Nanobody mutants against a PilZ domain protein

The target, a PilZ domain protein from Lipirellula limnantheis: MLGLSAQANVISSAWEAADERTAMPPSAMGSFFAAMGATPRCAVSRRSFHRYYMRSRALLIQGERVYAVYTTDVSRHGVGFLAPRQLLPHERWTLQMFSGAKYEVLIKRCRRQSNQCFACGGRFTPASAPTAPSASLP

The starting nanobody, numbered sequentially along its chain: QVQLVESGGGLVQSGDSLRLSCTASGRLSDLNLLGWYRQAPGKRRELVADIFDFGLTNYADSVKGRFTISRDNTKDTVYLQMNSLKPEDTAVYYCNAAHLNSGADYWGKGTQVTVSS

Backbone model:
């Protein structure tokens, strides 16, 4: 029981114990997790790579700060998610999926949707200097 | 560096199935996004399917319901199961592996798939 189940339990416990947790609007709760497939393309975008819905829980980690977030979409270049507070452009965070997969994310946008709910987008980026113990959870 | 070697291509008839394999020389588990692309003569290379290390899979509209991508990290191999093949699927199929944070990007040499009518 210690392999994948143990890691998932640790991440799930961290999500429940996060410093802050995103509050989704009640009107969105029923349909949020049902979205699948490619997102609609912006008419002015000519990207070679599709962006896909990805609706799951995840951790957003910076040093000892841990936020419970909901991912919204993903592409080869970046990820969208809902966060519990405003994040500033150029901030660097680790996004950890419940599978255990970790990505370094550079914040590109953040827009308030409602109380404790900010729609954010980030780009996958190389890790900066490895001086902080930000690789915090197993 | 990671080397990718495709296999399983060939000449088949419309309606047949093929399974492509792509084996990595390094640890596949260190790569975040694996995929299959294809290029027909005179056309640009296009995504067929990809799979993220957290399990999300995506497919081109033209292959949905017919093709299935999967990975086996214990064998450092990614697969493309191609069912109900059509002449329009004729192309060189390329394996791709990427480390999203560094931007590192590796390509195989490709394997020919030819589907006769």
């Amino acid at each position: 029981m210690l392999g994948l189940s143990a890691q998932a339990n640790v991440i799930s416990s961290a999500w429940e114990a996060a410093d802050e947790r995103t509050a989704m609007p009640p009107s969105a709760m029923g349909s949020f997790f049902a979205a699948m497939g490619a997102t609609p393309r912006c008419a002015v975008s000519r990207r070679s790579f599709h962006r896909y819905y990805m609706r799951s829980r995840a951790l957003l980690i910076q040093g000892e700060r841990v936020y419970a977030v909901y991912t919204t979409d993903v592409s080869r270049h970046g990820v969208g998610f809902l966060a519990p507070r405003q994040l500033l452009p150029h901030e660097r965070w680790t996004l950890q999926m419940f599978s255990g997969a970790k990505y370094e994310v550079l914040i590109k946008r953040c827009r308030r949707q409602s109380n404790q709910c900010f729609a954010c987008g980030g780009r996958f980026t190389p890790a900066s200097a490895p001086t902080a113990p930000s690789a915090s959870l197993p | 560096q990671v080397q990718l070697v495709e296999s399983g291509g060939g000449l088949v008839q419309s309606g047949d199935s093929l399974r492509l394999s792509c084996t990595a020389s390094g640890r596949l588990s260190d790569l975040n996004l694996l995929g299959w692309y294809r290029q027909a003569p005179g056309k640009r290379r296009e995504l067929v399917a990809d799979i993220f290390d957290f399990g999300l899979t995506n497919y081109a509209d033209s292959v949905k319901g017919r093709f299935t991508i999967s990975r086996d990290n214990t064998k450092d191999t990614v697969y493309l199961q191609m069912n109900s093949l059509k002449p329009e699927d004729t192309a060189v199929y390329y394996c791709n592996a990427a480390h999203l944070n560094s931007g590192a990007d590796y390509w195989g040499k490709g394997t020919q798939v030819t589907v006769s009518s």

All structures and binding changes described here were predicted by computation rather than measured.

1. The first mutant combined F54V and N101G. In CDR2, F54 had rested against target M54, V74, M97 and Y103; in CDR3, N101 had contacted target Y103 and hydrogen-bonded to the backbone of E104 and T125. Computed binding fell steeply, and no reliable complex emerged. Lost hydrophobic bulk or lost hydrogen bonds could have been responsible. The starting design remained the parent sequence, the best so far and the basis for further mutation.

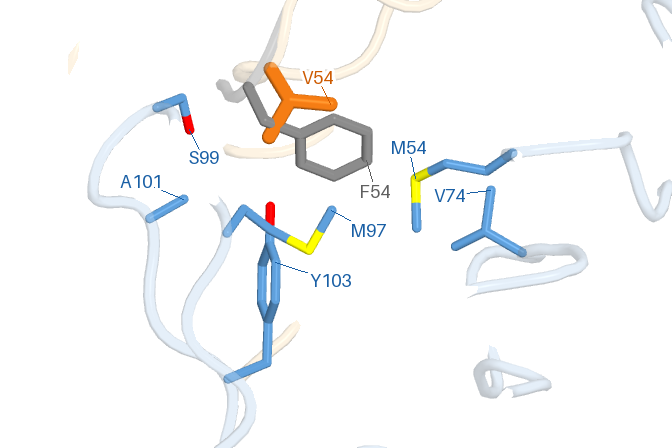
F54V near target M54, V74, M97 and Y103, with the old side chain gray, the new one orange and the target blue. Only one of the repeated predictions is pictured each time, with dashes for its possible hydrogen bonds; only those that persist from model to model count as bonds in the text.

2. N101R alone replaced the amide that bonded to target E104 and T125. The mutant scored far below the parent sequence and had no dependable binding mode. In this background, the long, charged arginine apparently could not stand in for the compact asparagine.

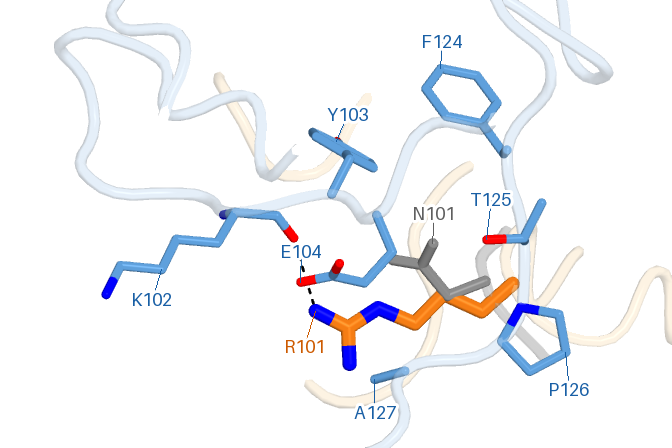
N101R beside target Y103, E104 and T125.

3. L33G, F52L, L100I and N101A were introduced together. L33 in CDR1 had lain against target R76, F52 against target V74 and S75, and L100 against target R76, Y103 and F124, next to the bonds made by N101. The set was predicted to be strongly deleterious. Its placement was uncertain, and so many nonpolar contacts had been trimmed or reshaped that no single cause stood out.

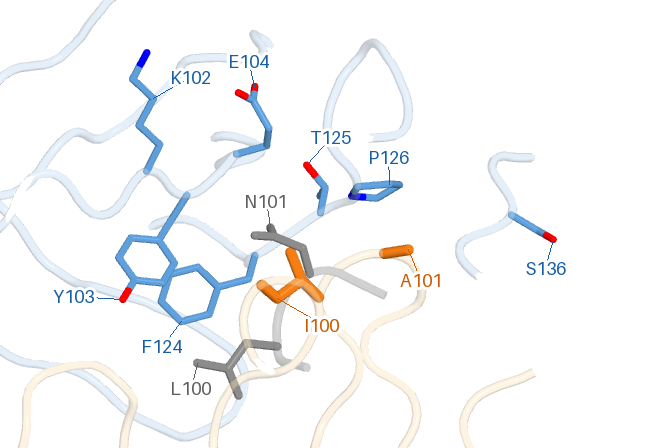
N101A and L100I near target Y103, E104, F124 and T125.

4. This mutant carried N32I, F52I, L100V and D105N. N32 had touched target Y103, F52 and L100 had supplied nonpolar packing, and D105 had formed a salt bridge with target R76. Computed binding went down sharply, leaving no credible arrangement. Neutralizing the aspartate and shrinking the hydrophobic side chains were both plausible costs.

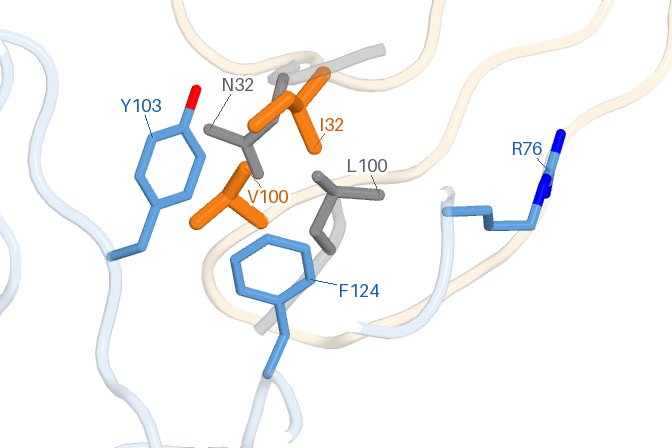
L100V and N32I overlaid on the parent complex, with target R76, Y103 and F124.

5. F52M, D53F, F54Y and N101L altered both CDR2 phenylalanines, the D53 hydrogen bond to target Y103, and the N101 bonds to the target backbone. The result scored far below the parent sequence, without a settled position on the target. The new side chains at 53 and 101 could not hydrogen-bond, which may have contributed.

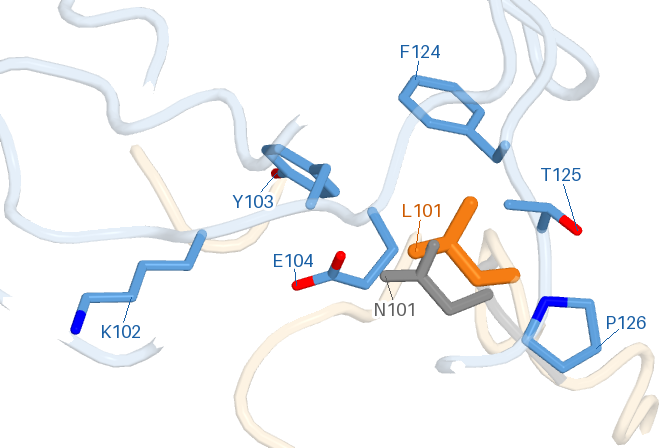
N101L overlaid on the parent complex, with target Y103, E104 and T125.

6. F54K and L56R put positive charges into CDR2, where F54 had covered a hydrophobic patch and L56 had grazed target Y52, Y53, M54 and V74. A large loss of binding was predicted, and the model could not place the nanobody reliably. Charged groups probably suited this largely nonpolar surface poorly.

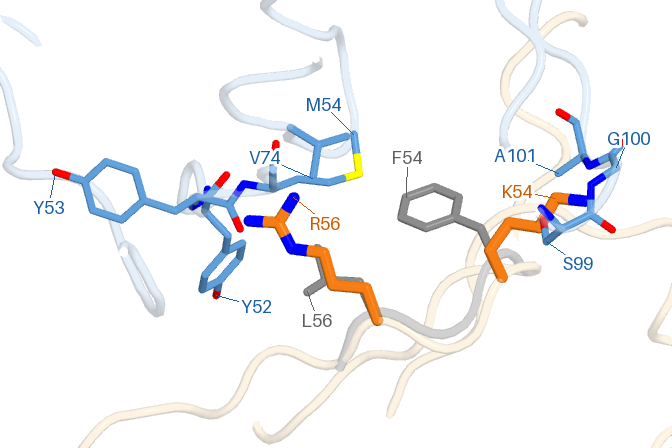
L56R and F54K overlaid on the parent complex, with target Y52, M54 and V74.

7. L33R and A98P changed residues flanking target R76, which L33 had leaned on and A98 had only brushed. Computed binding dropped far, with no trustworthy complex. Repulsion between the arginines, or distortion of CDR3 by proline, might have explained it.

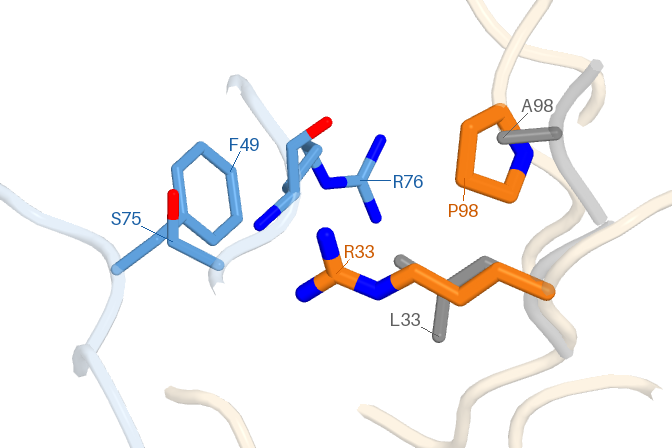
L33R and A98P overlaid on the parent complex, with target F49, S75 and R76.

8. L56V and S102W involved peripheral residues: L56 had lightly touched the target around Y52 and M54, and S102 had skimmed target P126. The pair was predicted to be strongly deleterious, and the binding mode became uncertain. Such faint contacts did not explain the loss, although tryptophan may have been too bulky.

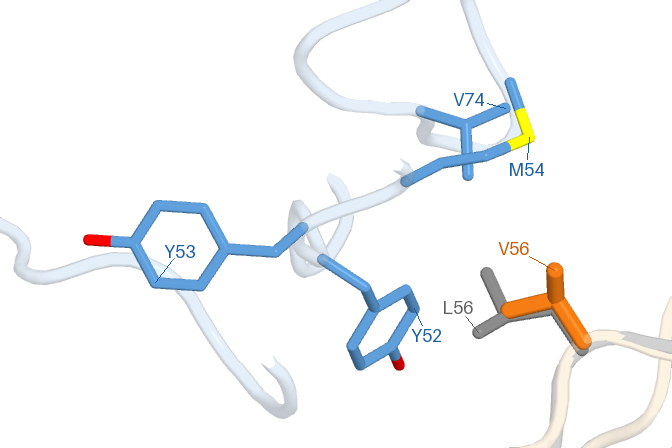
L56V near target Y52, Y53, M54 and V74.

9. F52N alone exchanged the ring lying on target V74 and S75 for a small polar amide. This mutant scored far below the parent sequence and yielded no convincing complex. The broad nonpolar face of F52 therefore appeared important, consistent with the earlier mutants that had replaced it.

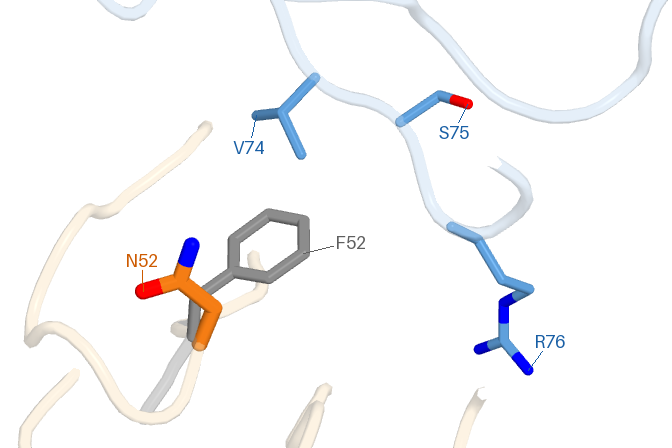
F52N overlaid on the parent complex, with target V74, S75 and R76.

10. L33A, D53E, F54Y and L100H were combined. L33 had contacted target R76, while D53, F54 and L100 had surrounded target Y103. Computed binding went down greatly, and no orientation was well supported. Added polarity at 54 and 100 may have hurt, but so might the shorter residue at 33 or the longer acid at 53.

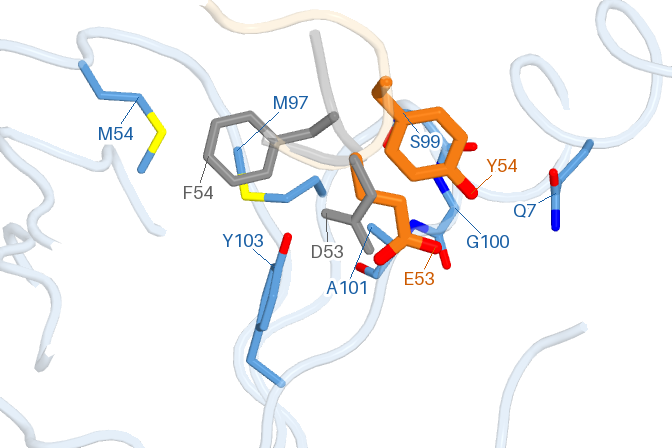
F54Y and D53E overlaid on the parent complex, with target M54, M97 and Y103.

11. N58G removed a CDR2 side chain that had rested on target Y52. The mutation was predicted to be beneficial, and this mutant became the parent sequence. G58 itself hardly reached the tyrosine, but binder D50 now hydrogen-bonded to it and binder F52 packed against it. Removing the amide seemed to have made room for better partners.

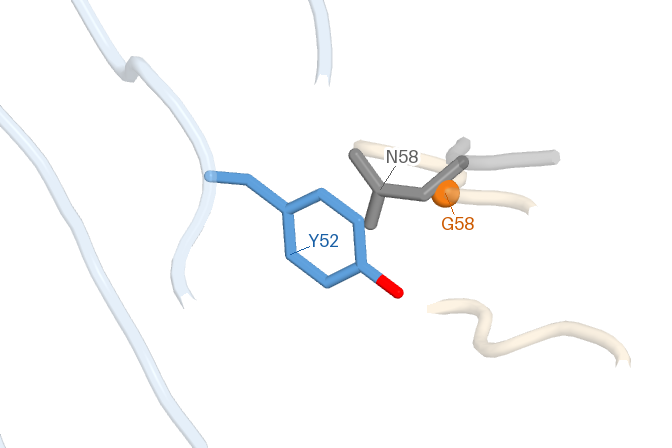
N58G beside target Y52.

12. N32G and N101R replaced the asparagines on target Y103, including the one bonded to the backbone of target E104 and T125. The mutant scored below the new parent sequence. G32 made no lasting contact, and R101 only brushed target Y103, T125 and P126. Binder L56 gained contact with target M54, apparently too little to offset the missing hydrogen bonds.

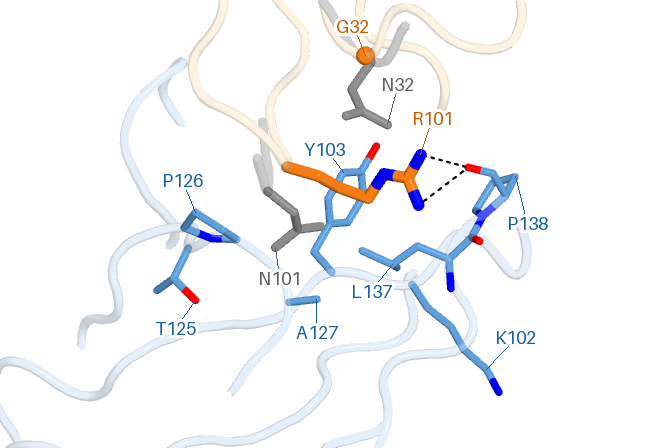
N101R and N32G near target Y103, T125 and P126.

13. N32G and N101R were tried again, joined by H99N and L100M. H99 had made no persistent contact, whereas L100 had lain against target R76, Y103 and F124. Computed binding went up, and all four mutations entered the parent sequence. M100 contacted target Y103 and F124, while R101 lay along Y103 and hydrogen-bonded to the target K102 backbone. Binder D53 also packed against target Y103, and L56 against target M54; G32 and N99 offered little or no contact. Only H99N and L100M separated this mutant from the previous one, so one or both probably let the arginine settle, perhaps through the flexibility of methionine.

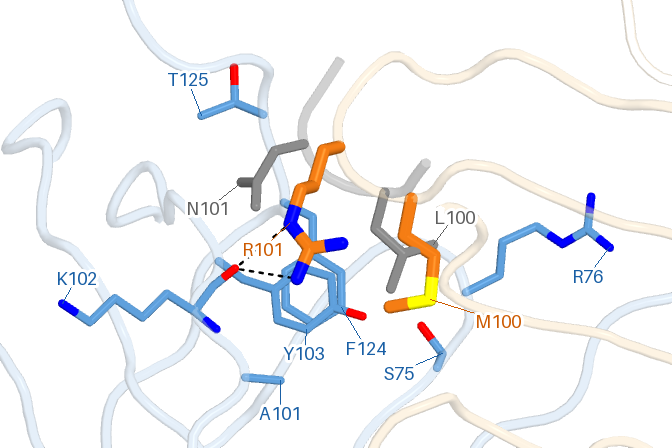
N101R and L100M near target K102, Y103 and F124.

14. I51P and G55D changed CDR2 residues that had no sustained contact with the target. The pair was predicted to be strongly deleterious, leaving no reliable complex. Direct contacts offered no explanation, but introducing proline or removing glycine could have distorted the loop carrying F52 and F54.

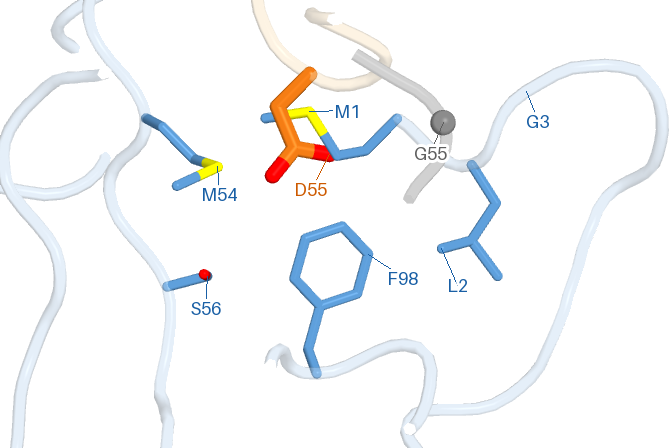
G55D overlaid on the parent complex, with target M54 and F98.

15. D53W replaced the aspartate that both hydrogen-bonded to and pressed against target Y103. Computed binding plunged, and the nanobody's position became uncertain. The large indole probably crowded the site while giving up the carboxylate's hydrogen bond.

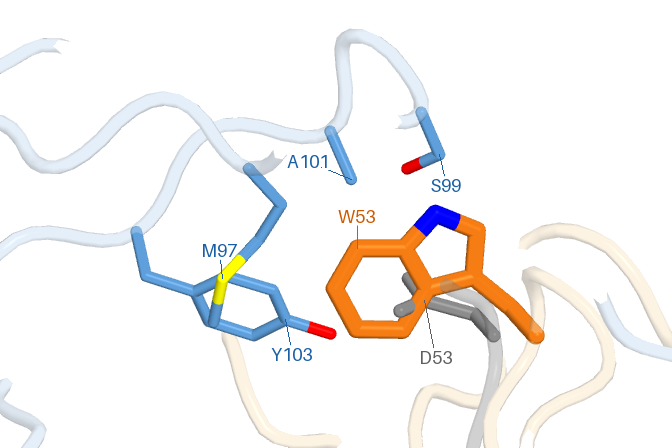
D53W overlaid on the parent complex, with target M97, S99 and Y103.

16. G58N and R101N restored two original residues. G58 had scarcely touched target Y52, and R101 had engaged target K102 and Y103. The mutant scored below the parent sequence. N58 again rested on target Y52, but N101 only grazed the target without regaining its backbone bonds, and binder D53 lost its packing against target Y103. The better residue at 101 seemed to depend on its neighbors, although the return of N58 could also have caused the decline.

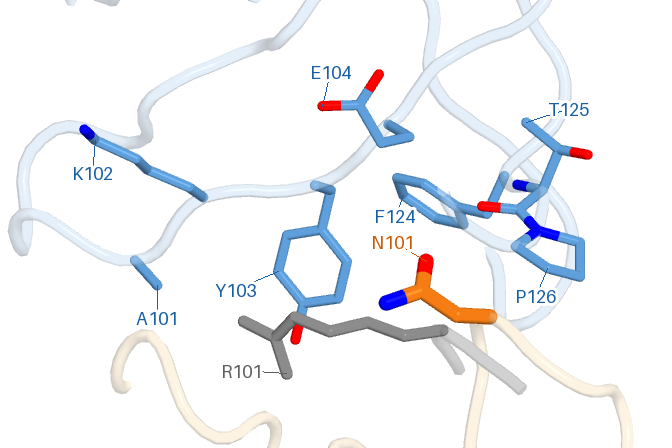
R101N near target K102, Y103, E104 and T125.

17. L31I in CDR1 was paired with N96L at the base of CDR3. L31 had made no regular contact, and N96 had hydrogen-bonded to target R76. Computed binding went up, and both mutations were kept. I31 stayed clear of the target, while L96 and L33 now lay against target F49. Binder A98 closed on target R76, and the binder G103 backbone hydrogen-bonded to it. A new hydrophobic cluster, with another partner for the arginine, was the likely explanation, though N96L was not tested alone.

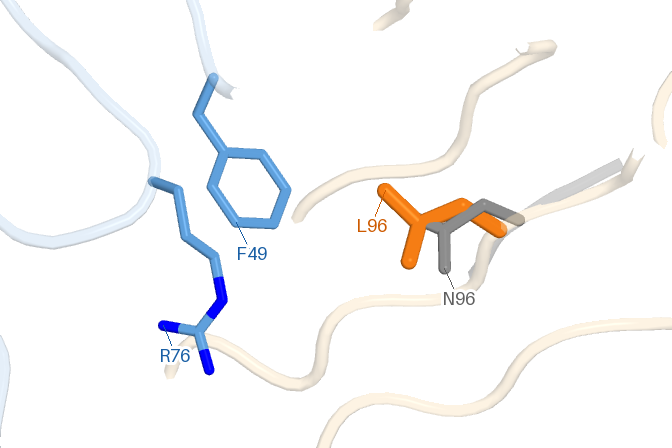
N96L beside target F49 and R76.

The best design carried L31I, N32G, N58G, N96L, H99N, L100M and N101R. It scored far above the starting nanobody, with a confidently predicted interface.

Final sequence: QVQLVESGGGLVQSGDSLRLSCTASGRLSDIGLLGWYRQAPGKRRELVADIFDFGLTGYADSVKGRFTISRDNTKDTVYLQMNSLKPEDTAVYYCLAANMRSGADYWGKGTQVTVSS

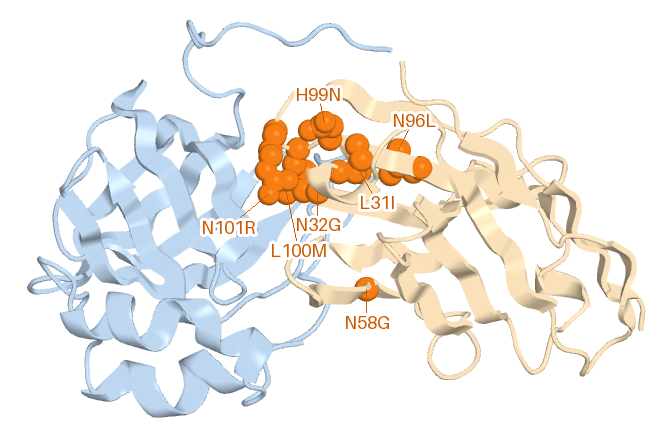
The final complex, with the target pale blue, the nanobody pale orange and the mutated side chains as orange spheres.

The predictions favored a binder that covered the target's hydrophobic side chains and satisfied its polar groups. Phenylalanine suited binder position 52, against target Y52, V74 and S75, and position 54, against target M54, V74, M97 and Y103. Leucines at binder 33 and 96 covered target F49, and methionine at 100 spanned target R76, Y103 and F124. Binder aspartates supplied hydrogen bonds from 50 to target Y52 and from 53 to target Y103, plus a salt bridge from 105 to target R76. Glycine was preferred at 58, while arginine at 101, bonded to the target K102 backbone, was favored only in the company of N99 and M100.

The clearest changes to avoid were a small polar residue at binder 52, tryptophan at 53, and arginine at 101 in an otherwise unchanged CDR3. On the weaker evidence of combined mutations, the predictions also disfavored replacing F54, adding positive charge at 33 or 56, neutralizing D105, and placing proline at 51 or 98.